Tuning a minibinder against CheD

CheD is a chemotaxis protein, here from Pseudomonas, and the sequence used may cover just one domain of it. The binding site combines strands that offer backbone hydrogen bonds, their neighbouring loops, and a helix bearing both nonpolar and charged side chains.

Target sequence: MRLHTLLGSCVALVFWDPKRLLGGMCHFMLPQRRRRPGAVLDGRYAVEALELMFADMYRAGVSPEQFRVGMFGGGHMFPEAQSGHQAHVGLQNLSAAQRLIQLNGLRCDVRHVGGWGYRNLVFEVGSGRLQLDHMDSLQSPGQ

Starting binder, 68 residues: MKVKGGYQFVYSEEALERLLKSGKPEDVKAAKKRAAELKEQAKDNPEQKKALKEAYEMYERVLKKHEQ

A model of the two together, with the target as the first chain:
């Protein structure tokens, strides 16, 4: 079973339990929103995506701390660093992901984040294999 | 399966069997709902049809085994 995504300023968190062969990926576009009590959760927001995924983990009889976590994405396409927080959605998403990692006691051993361009990420749940292509070559600075 | 603006949490066949072994009606109902969702996604997504079909067929196989 393969999960895949394309990442610009969005962030993906990958979860893998090698003992139980469980895995998941969330892909969020924004850190969080103001919610009314009882609102339907929306996985486009980091907080809500993790809340939904953690509920599925608990239904499977596992806790989030049992997973190995990888963090990917949070890049940008333009030199808009001087234009403020809205121009740095990738940085906002990375900050939210890091905060959620810490708040939930998660083990994040793999990171490929920030910088320029897009990432193509593939996660194979059974093996835990990750494939990552970082596509900044159209305007590549020679990395 | 493509993940965009959301999440996917995928059970291995063994993990799904363990979940359903508890016998809780809500877990059986949730697994049936998930299989139906994957099947519907396969109809609307020809690029991912093979991957989605493999996923929902695994769920359906385990659910059928549990009902016996």
């Amino acid at each position: 079973m393969r999960l895949h995504t394309l990442l610009g300023s969005c962030v993906a968190l990958v979860f893998w339990d090698p003992k139980r062969l469980l895995g998941g990926m969330c892909h969020f576009m924004l850190p969080q929103r103001r919610r009314r009590p009882g609102a339907v959760l929306d996985g486009r927001y980091a907080v809500e995506a993790l809340e939904l995924m953690f509920a599925d983990m608990y239904r499977a009889g596992v806790s989030p701390e049992q997973f190995r976590v990888g963090m990917f994405g949070g890049g940008h396409m333009f030199p808009e660093a001087q234009s403020g927080h809205q121009a740095h959605v990738g940085l906002q998403n990375l900050s939210a992901a890091q905060r959620l990692i810490q708040l939930n006691g998660l083990r994040c051993d793999v990171r490929h984040v920030g910088g320029w361009g897009y990432r193509n990420l593939v996660f194979e749940v059974g093996s835990g294999r990750l494939q990552l292509d970082h596509m900044d070559s159209l305007q590549s600075p020679g990395q | 399966m493509k993940v965009k603006g959301g999440y996917q949490f995928v059970y291995s066949e063994e993990a799904l069997e363990r979940l359903l072994k508890s016998g809780k009606p809500e877990d059986v109902k949730a697994a049936k709902k998930r299989a139906a969702e994957l099947k519907e996604q396969a109809k609307d997504n020809p690029e991912q049809k093979k991957a989605l079909k493999e996923a929902y067929e695994m769920y359906e196989r385990v659910l059928k085994k549990h009902e016996q």

The binder's first dozen residues run along the site, pairing with the target's backbone, while its Tyr7 and Phe9 reach toward the helix around target Asp56. All structures here are computed, and the effect of each replacement is inferred from those predictions rather than measured. Each variant is built on, and compared with, the best design so far, called the reference.

The K2E variant is expected to keep the affinity of the reference. Binder Lys2 rests against target His4, and glutamate does the same while adding a backbone hydrogen bond to it. Charge seems to matter little at this loop position, and the reference is unchanged.

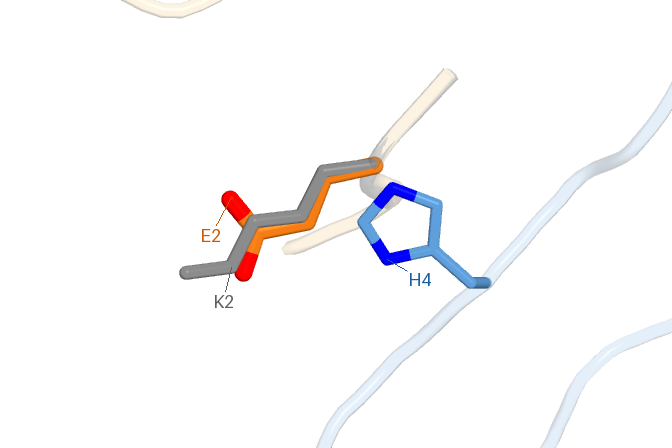
K2E beside target His4, with the old side chain gray, the new one orange and the target blue. The close-ups each come from a single predicted structure, whose polar contacts are dashed; the description keeps to bonds found in a majority of the models.

Combining Y7L, V10I and L19F gives a binder predicted to be looser. Binder Tyr7 contacts target Cys26, Leu52 and Met53 and hydrogen-bonds to Asp56, which a leucine side chain cannot do. Binder Val10 and Leu19 touch target Met1 and Ala60, respectively. The variant cannot be placed reliably, so the lost tyrosine is only one possible cause.

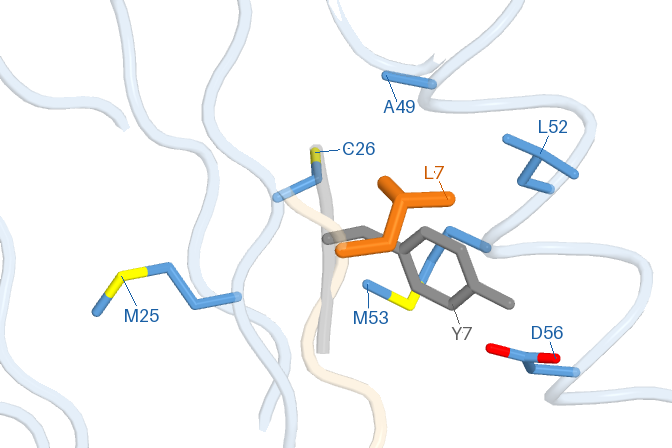
Y7L among target Cys26, Leu52, Met53 and Asp56.

Together, G6T, S22A and D44N push predicted binding downward. Binder Gly6 pairs with the backbone of target His27 and Gly43, whereas binder Ser22 and Asp44 make no lasting contact. A branched threonine may crowd that close approach, though there is no dependable pose to confirm it.

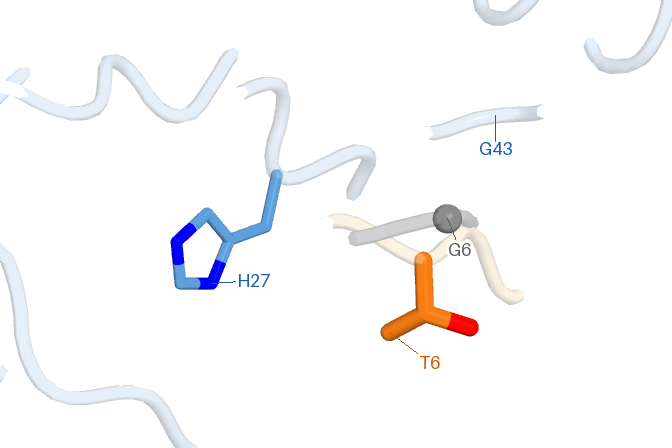
G6T near target His27 and Gly43.

The M58Y replacement boosts computed affinity, and this variant becomes the reference. Met58, in the binder's third helix, has no stable contact, but tyrosine reaches target Met1, plausibly giving that flexible side chain a broad ring to lie against. Elsewhere, binder Arg34 settles against target Asp56. The gain comes despite like charges drawing close: binder Arg34 to target Arg59, and binder Glu47 to target Asp42.

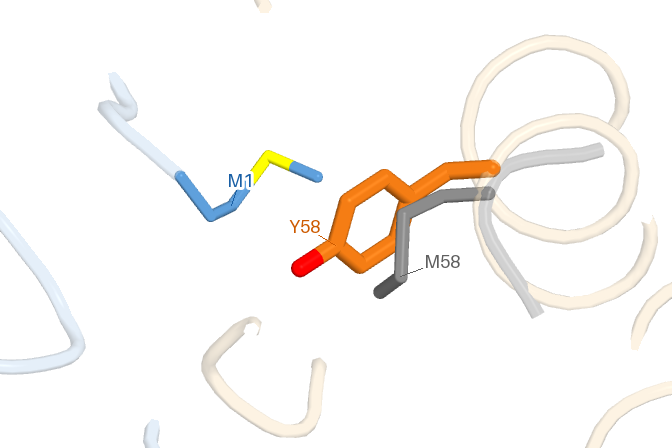
M58Y beside target Met1, with the old binder laid onto the new pose.

If K2Y and F9I are introduced, the prediction is impaired binding. On the binder's strand, Phe9 fills a largely nonpolar pocket that includes target Leu22, Met53, Met57 and Phe67. The shorter, branched isoleucine probably fills it less well, but the pose is uncertain, and the tyrosine replacing the lysine next to target His4 may contribute.

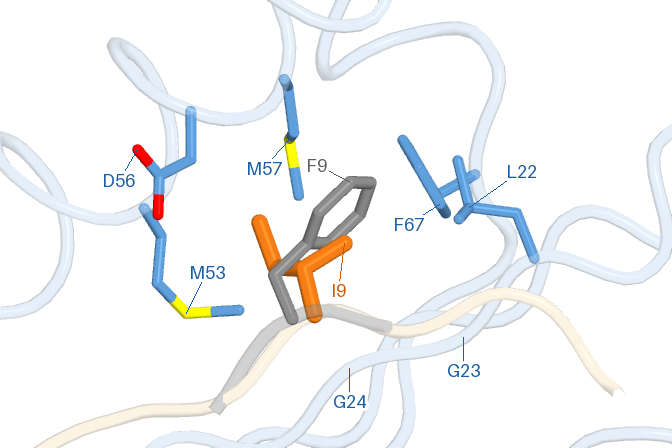
F9I among target Leu22, Met53, Met57 and Phe67.

The model estimates that E14L diminishes binding. In the reference, Glu14 of the binder's first helix lies against target Leu21. Leucine keeps that contact, and binder Gly6 even regains a backbone hydrogen bond to target Gly43. Pairing two leucines looks attractive, and the contacts do not explain the loss.

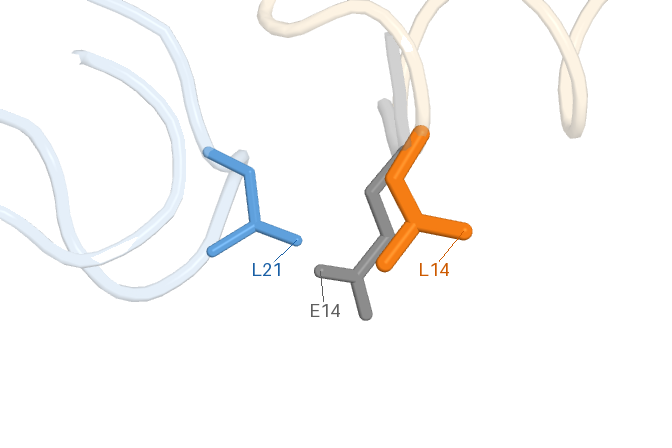
E14L next to target Leu21.

The variant with E14D, E37I and Y58K is expected to lose affinity. Binder Ile37 meets target Asp56, where the glutamate only grazed Arg59. However, binder Asp14 loses touch with target Leu21, and binder Lys58 gives up target Met1. Binder Ser12 and Arg34 also lose packing against target Leu21 and Asp56, respectively. These losses apparently outweigh the new contact.

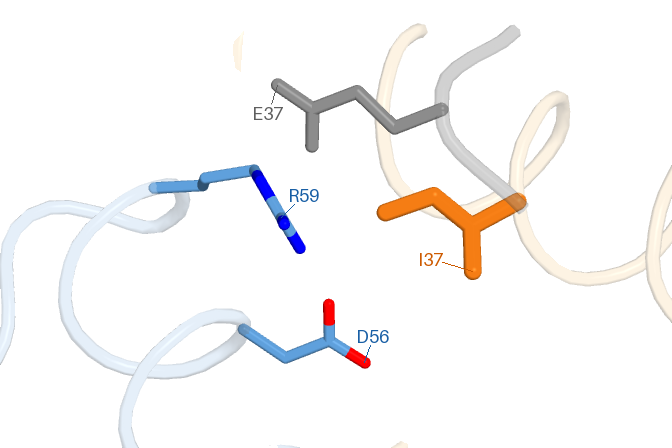
E37I near target Asp56 and Arg59.

With F9L and E14D, the modelled binder is likely looser than the reference. Binder Leu9 still touches target Leu22, Asp56 and Met57, but lacks the ring's contacts with Gly23, Met53, Ala60 and Phe67. Binder Asp14 again misses target Leu21, and the side chain of binder Ser12 again lets go of it. Either shortening could be responsible.

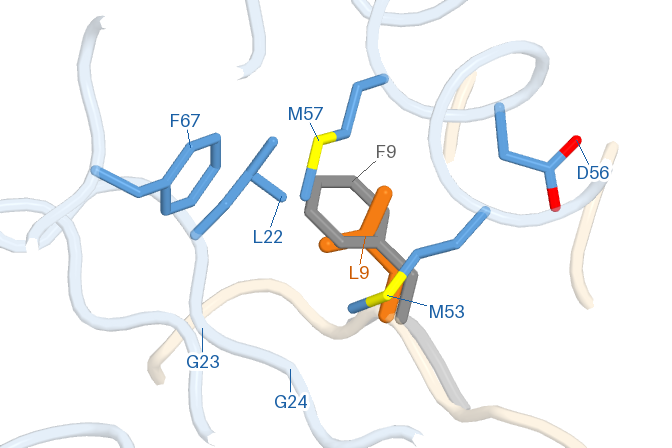
F9L among target Leu22, Met53, Asp56, Met57 and Phe67.

Y11K with R34L pushes predicted binding sharply downward. Binder Tyr11 covers target Leu22 and Ala60, a nonpolar patch ill suited to a charged lysine. Arg34, on the binder's second helix, forms a salt bridge with target Asp56 that leucine cannot make. Both are plausible costs, although no trustworthy pose emerges.

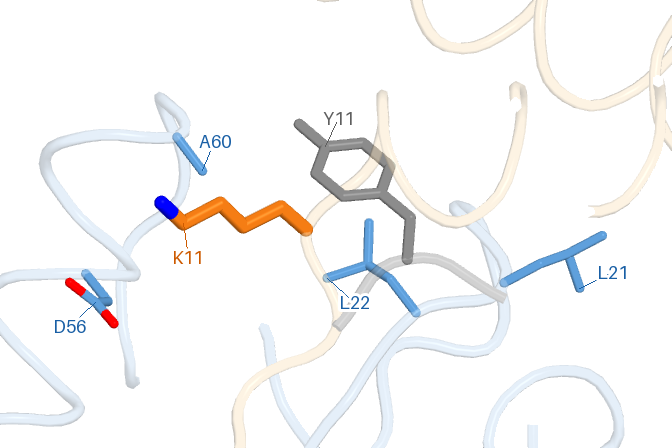
Y11K near target Leu21, Leu22, Asp56 and Ala60.

The K4I replacement leaves computed affinity about the same. Binder Lys4 leans on target Met29, while isoleucine contacts Thr5 and His27 instead. This loop position appears to trade one set of contacts for another of similar worth, and the replacement is not carried forward.

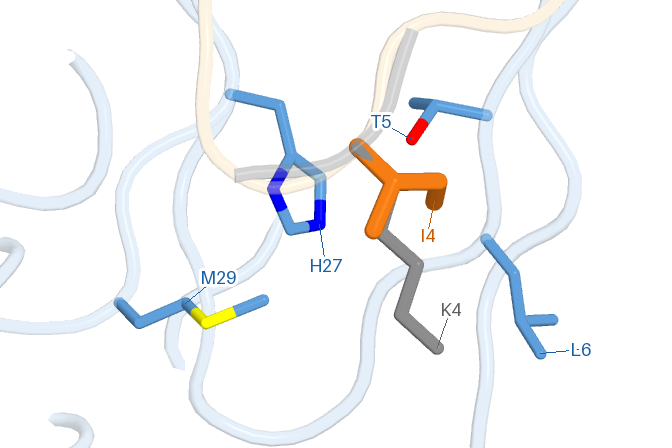
K4I among target Thr5, Leu6, His27 and Met29.

If E14H is introduced, the prediction is severe impairment. Binder Glu14 contacts target Leu21, but with histidine the binder has no well-defined placement. Considering the leucine and aspartate variants too, glutamate's combination of length and negative charge may matter, perhaps partly within the binder itself.

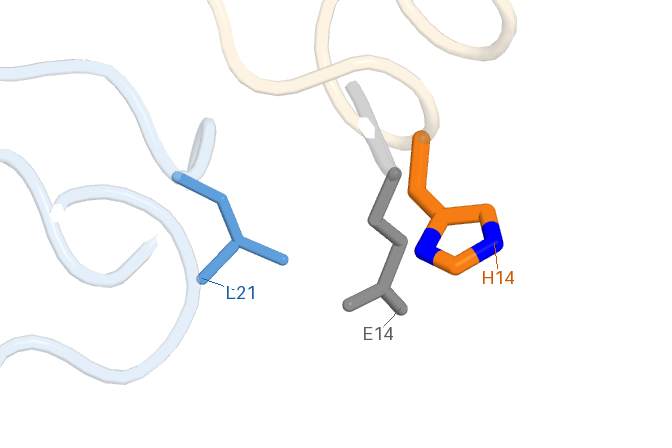
E14H next to target Leu21.

The model estimates that K2E, G6T and Y11F together greatly diminish binding, leaving the pose unresolved. K2E was neutral on the starting design, and phenylalanine retains the ring that covers target Leu22 and Ala60. Suspicion therefore falls on threonine disturbing the backbone pairing with target His27, though this variant does not isolate it.

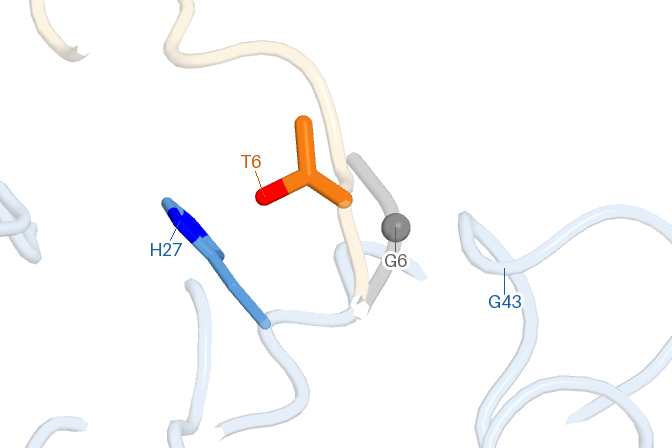
G6T beside target His27 and Gly43.

The variant carrying G5Y, G6T and Q48Y is expected to lose affinity. Both binder glycines hydrogen-bond to target His27 through their backbone, while binder Gln48 only brushes target Gly43. Glycine permits tight approaches and unusual backbone angles, which larger residues may prevent here, but the new arrangement is too uncertain to inspect.

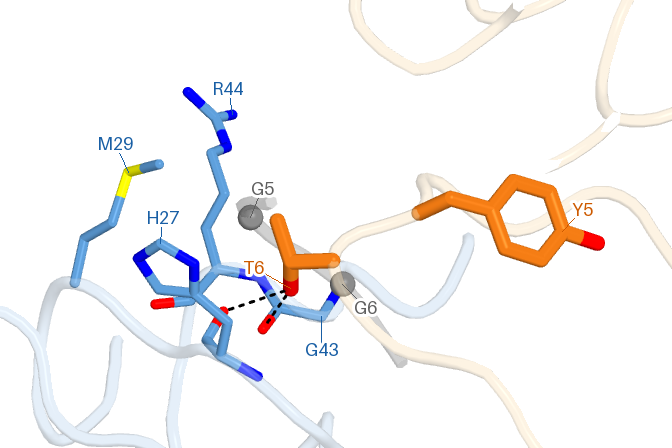
G6T and G5Y among target His27, Met29, Gly43 and Arg44.

E14V with Q41Y gives a binder predicted to be far looser, with no reliable pose. Valine, a poor helix former, replaces the glutamate beside target Leu21. Tyrosine adds bulk where binder Gln41 skims target Asp56 and Arg59. Position 14 has already proved sensitive, so the tyrosine's share is unknown.

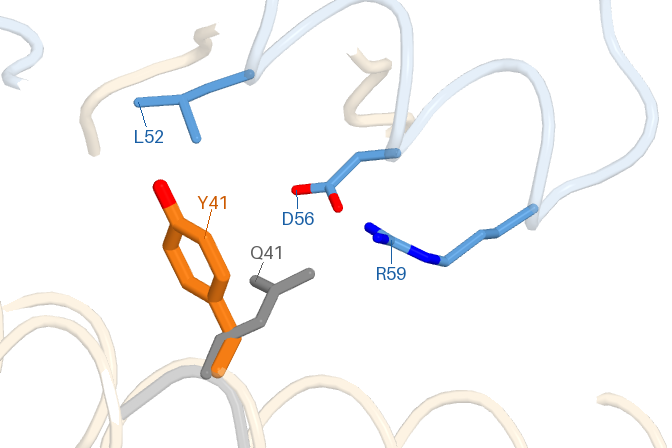
Q41Y near target Leu52, Asp56 and Arg59, with the variant laid onto the earlier design's pose.

On its own, R34G pushes predicted binding downward and leaves the placement in doubt. Glycine removes the side chain that lies against target Asp56 and pairs with its charge, and it may also loosen the binder's helix. Arginine thus seems worth having despite the nearby positive charge of target Arg59.

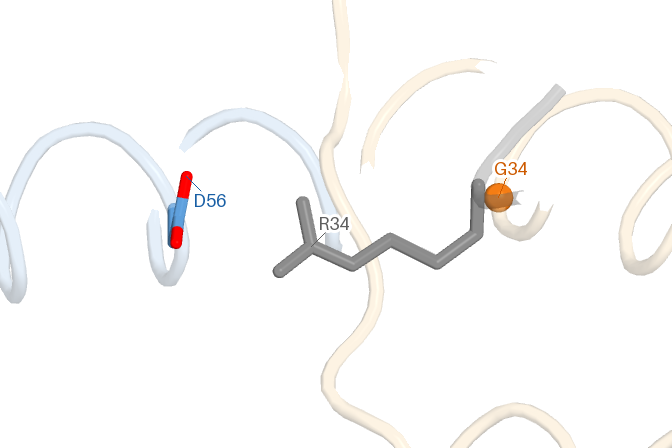
R34G near target Asp56, with the variant laid onto the earlier design's pose.

The M1S and Q48I replacements severely compromise computed affinity. Binder Met1 nestles against target Met1 and Leu3 while pairing with the backbone of Arg2 and His4. Serine offers little nonpolar surface to hold this end down. That seems a likelier cause than changing the peripheral Gln48 of the binder, but the variant yields no clear pose.

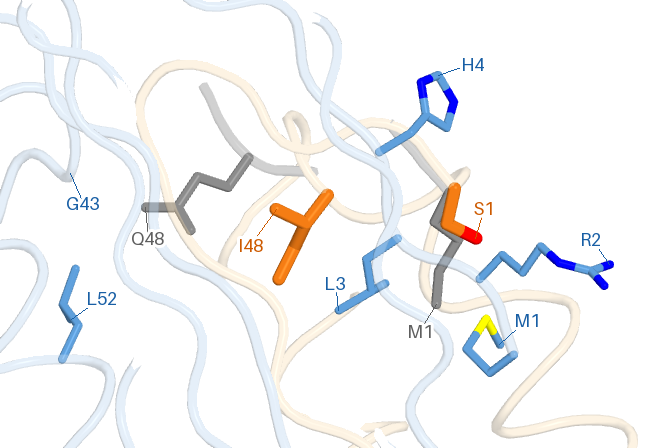
M1S and Q48I with target Met1, Leu3, Gly43 and Leu52.

If M1N and Q8S are introduced, the prediction is again severe impairment and an unsettled pose. Polar asparagine replaces the binder's terminal methionine, and serine shortens binder Gln8, which touches target Leu3 and pairs with the backbone of Met25. Both replacements could uncover target Leu3.

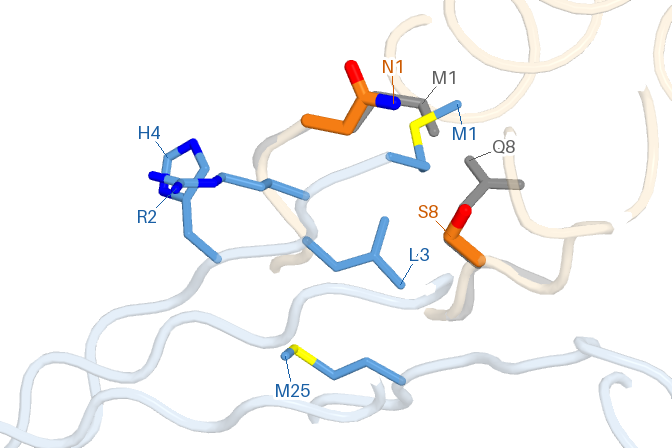
M1N and Q8S with target Met1, Leu3, His4 and Met25.

The model estimates that K4N with Q41R greatly boosts binding, and both enter the reference. Where glutamine made only glancing contact, binder Arg41 forms a salt bridge with target Asp56 and lies along Arg59 despite their like charge. Binder Asn4 merely grazes target His27 and Met29, the latter being the old lysine's partner. Binder Gln48 gains target Leu52, while binder Glu14 and Arg34 lose packing against target Leu21 and Asp56, respectively, and Arg34 no longer sits close to target Arg59. The new salt bridge is a tempting explanation, but neither replacement is tested alone.

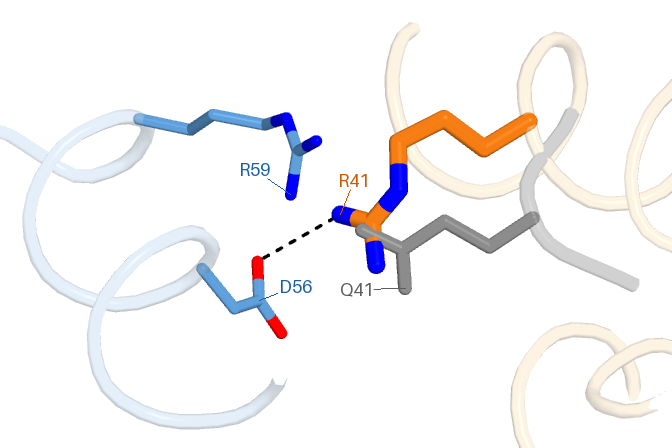
Q41R beside target Asp56 and Arg59.

The variant with V3I, Q8M and K39Y is expected to gain affinity and becomes the reference. Binder Ile3 keeps valine's packing against target Leu3 and Met25 and adds a backbone hydrogen bond to His27. Binder Met8 keeps glutamine's contacts while offering target Leu3 a less polar neighbour, and binder Tyr39 has no persistent contact, like the lysine before it. Binder Val10 picks up target Met1 and Leu3, and binder Glu13 hydrogen-bonds to the backbone of target Met1. Better nonpolar packing may be the reason, since the gain survives losing binder Gly5's hydrogen bonds to target His27 and binder Arg41's salt bridge.

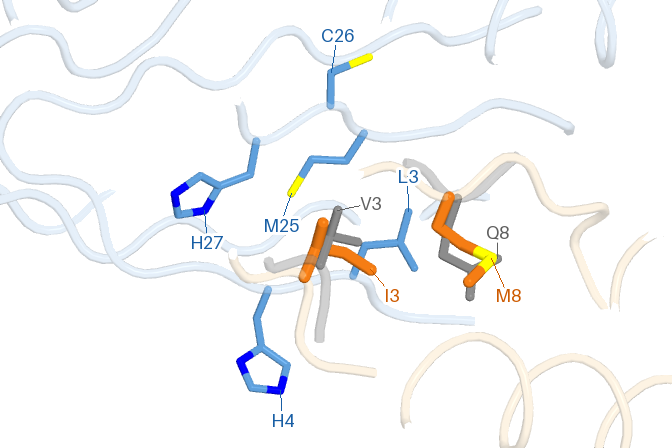
V3I and Q8M among target Leu3, His4, Met25 and His27.

This last variant is the best overall. It carries V3I, K4N, Q8M, K39Y, Q41R and M58Y, has a confidently modelled interface, and is predicted to bind far better than the starting design.

Final binder: MKINGGYMFVYSEEALERLLKSGKPEDVKAAKKRAAELYERAKDNPEQKKALKEAYEYYERVLKKHEQ

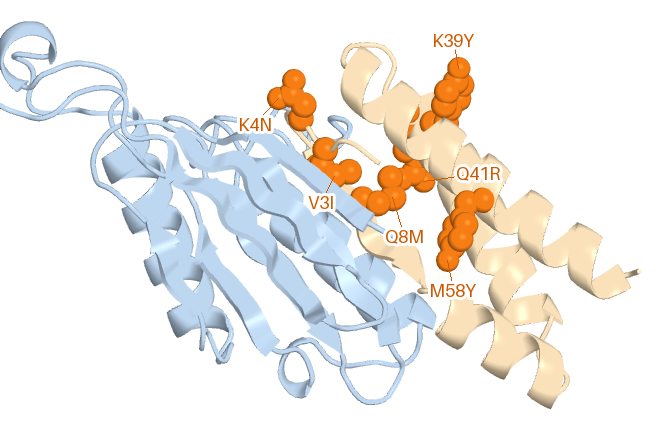
The final complex, with the target pale blue, the binder pale orange and the side chains that differ from the start as orange spheres.

Against CheD, the predictions favor a binder whose opening segment pairs with the target's backbone and covers the nonpolar surface alongside. Binder Met1, Ile3, Met8, Val10 and Tyr58 gather around target Met1 and Leu3, with Tyr58 the only gain shown in isolation. Aromatic rings are favored at binder positions 7, 9 and 11, especially a phenylalanine at 9 that reaches target Phe67, along with glycines at 5 and 6. The predictions also favor binder Glu14 beside target Leu21 and binder Arg34 opposite target Asp56. Binder Arg41 accompanies a large gain, although its salt bridge does not persist, and positions 2 and 4 tolerate some variety.

The clearest things to avoid are replacing binder Glu14 and stripping away the Arg34 side chain. On the less direct evidence of combined replacements, the predictions also disfavor adding bulk at the glycines, exchanging the strand's rings for nonaromatic side chains, and putting a small polar residue at binder position 1.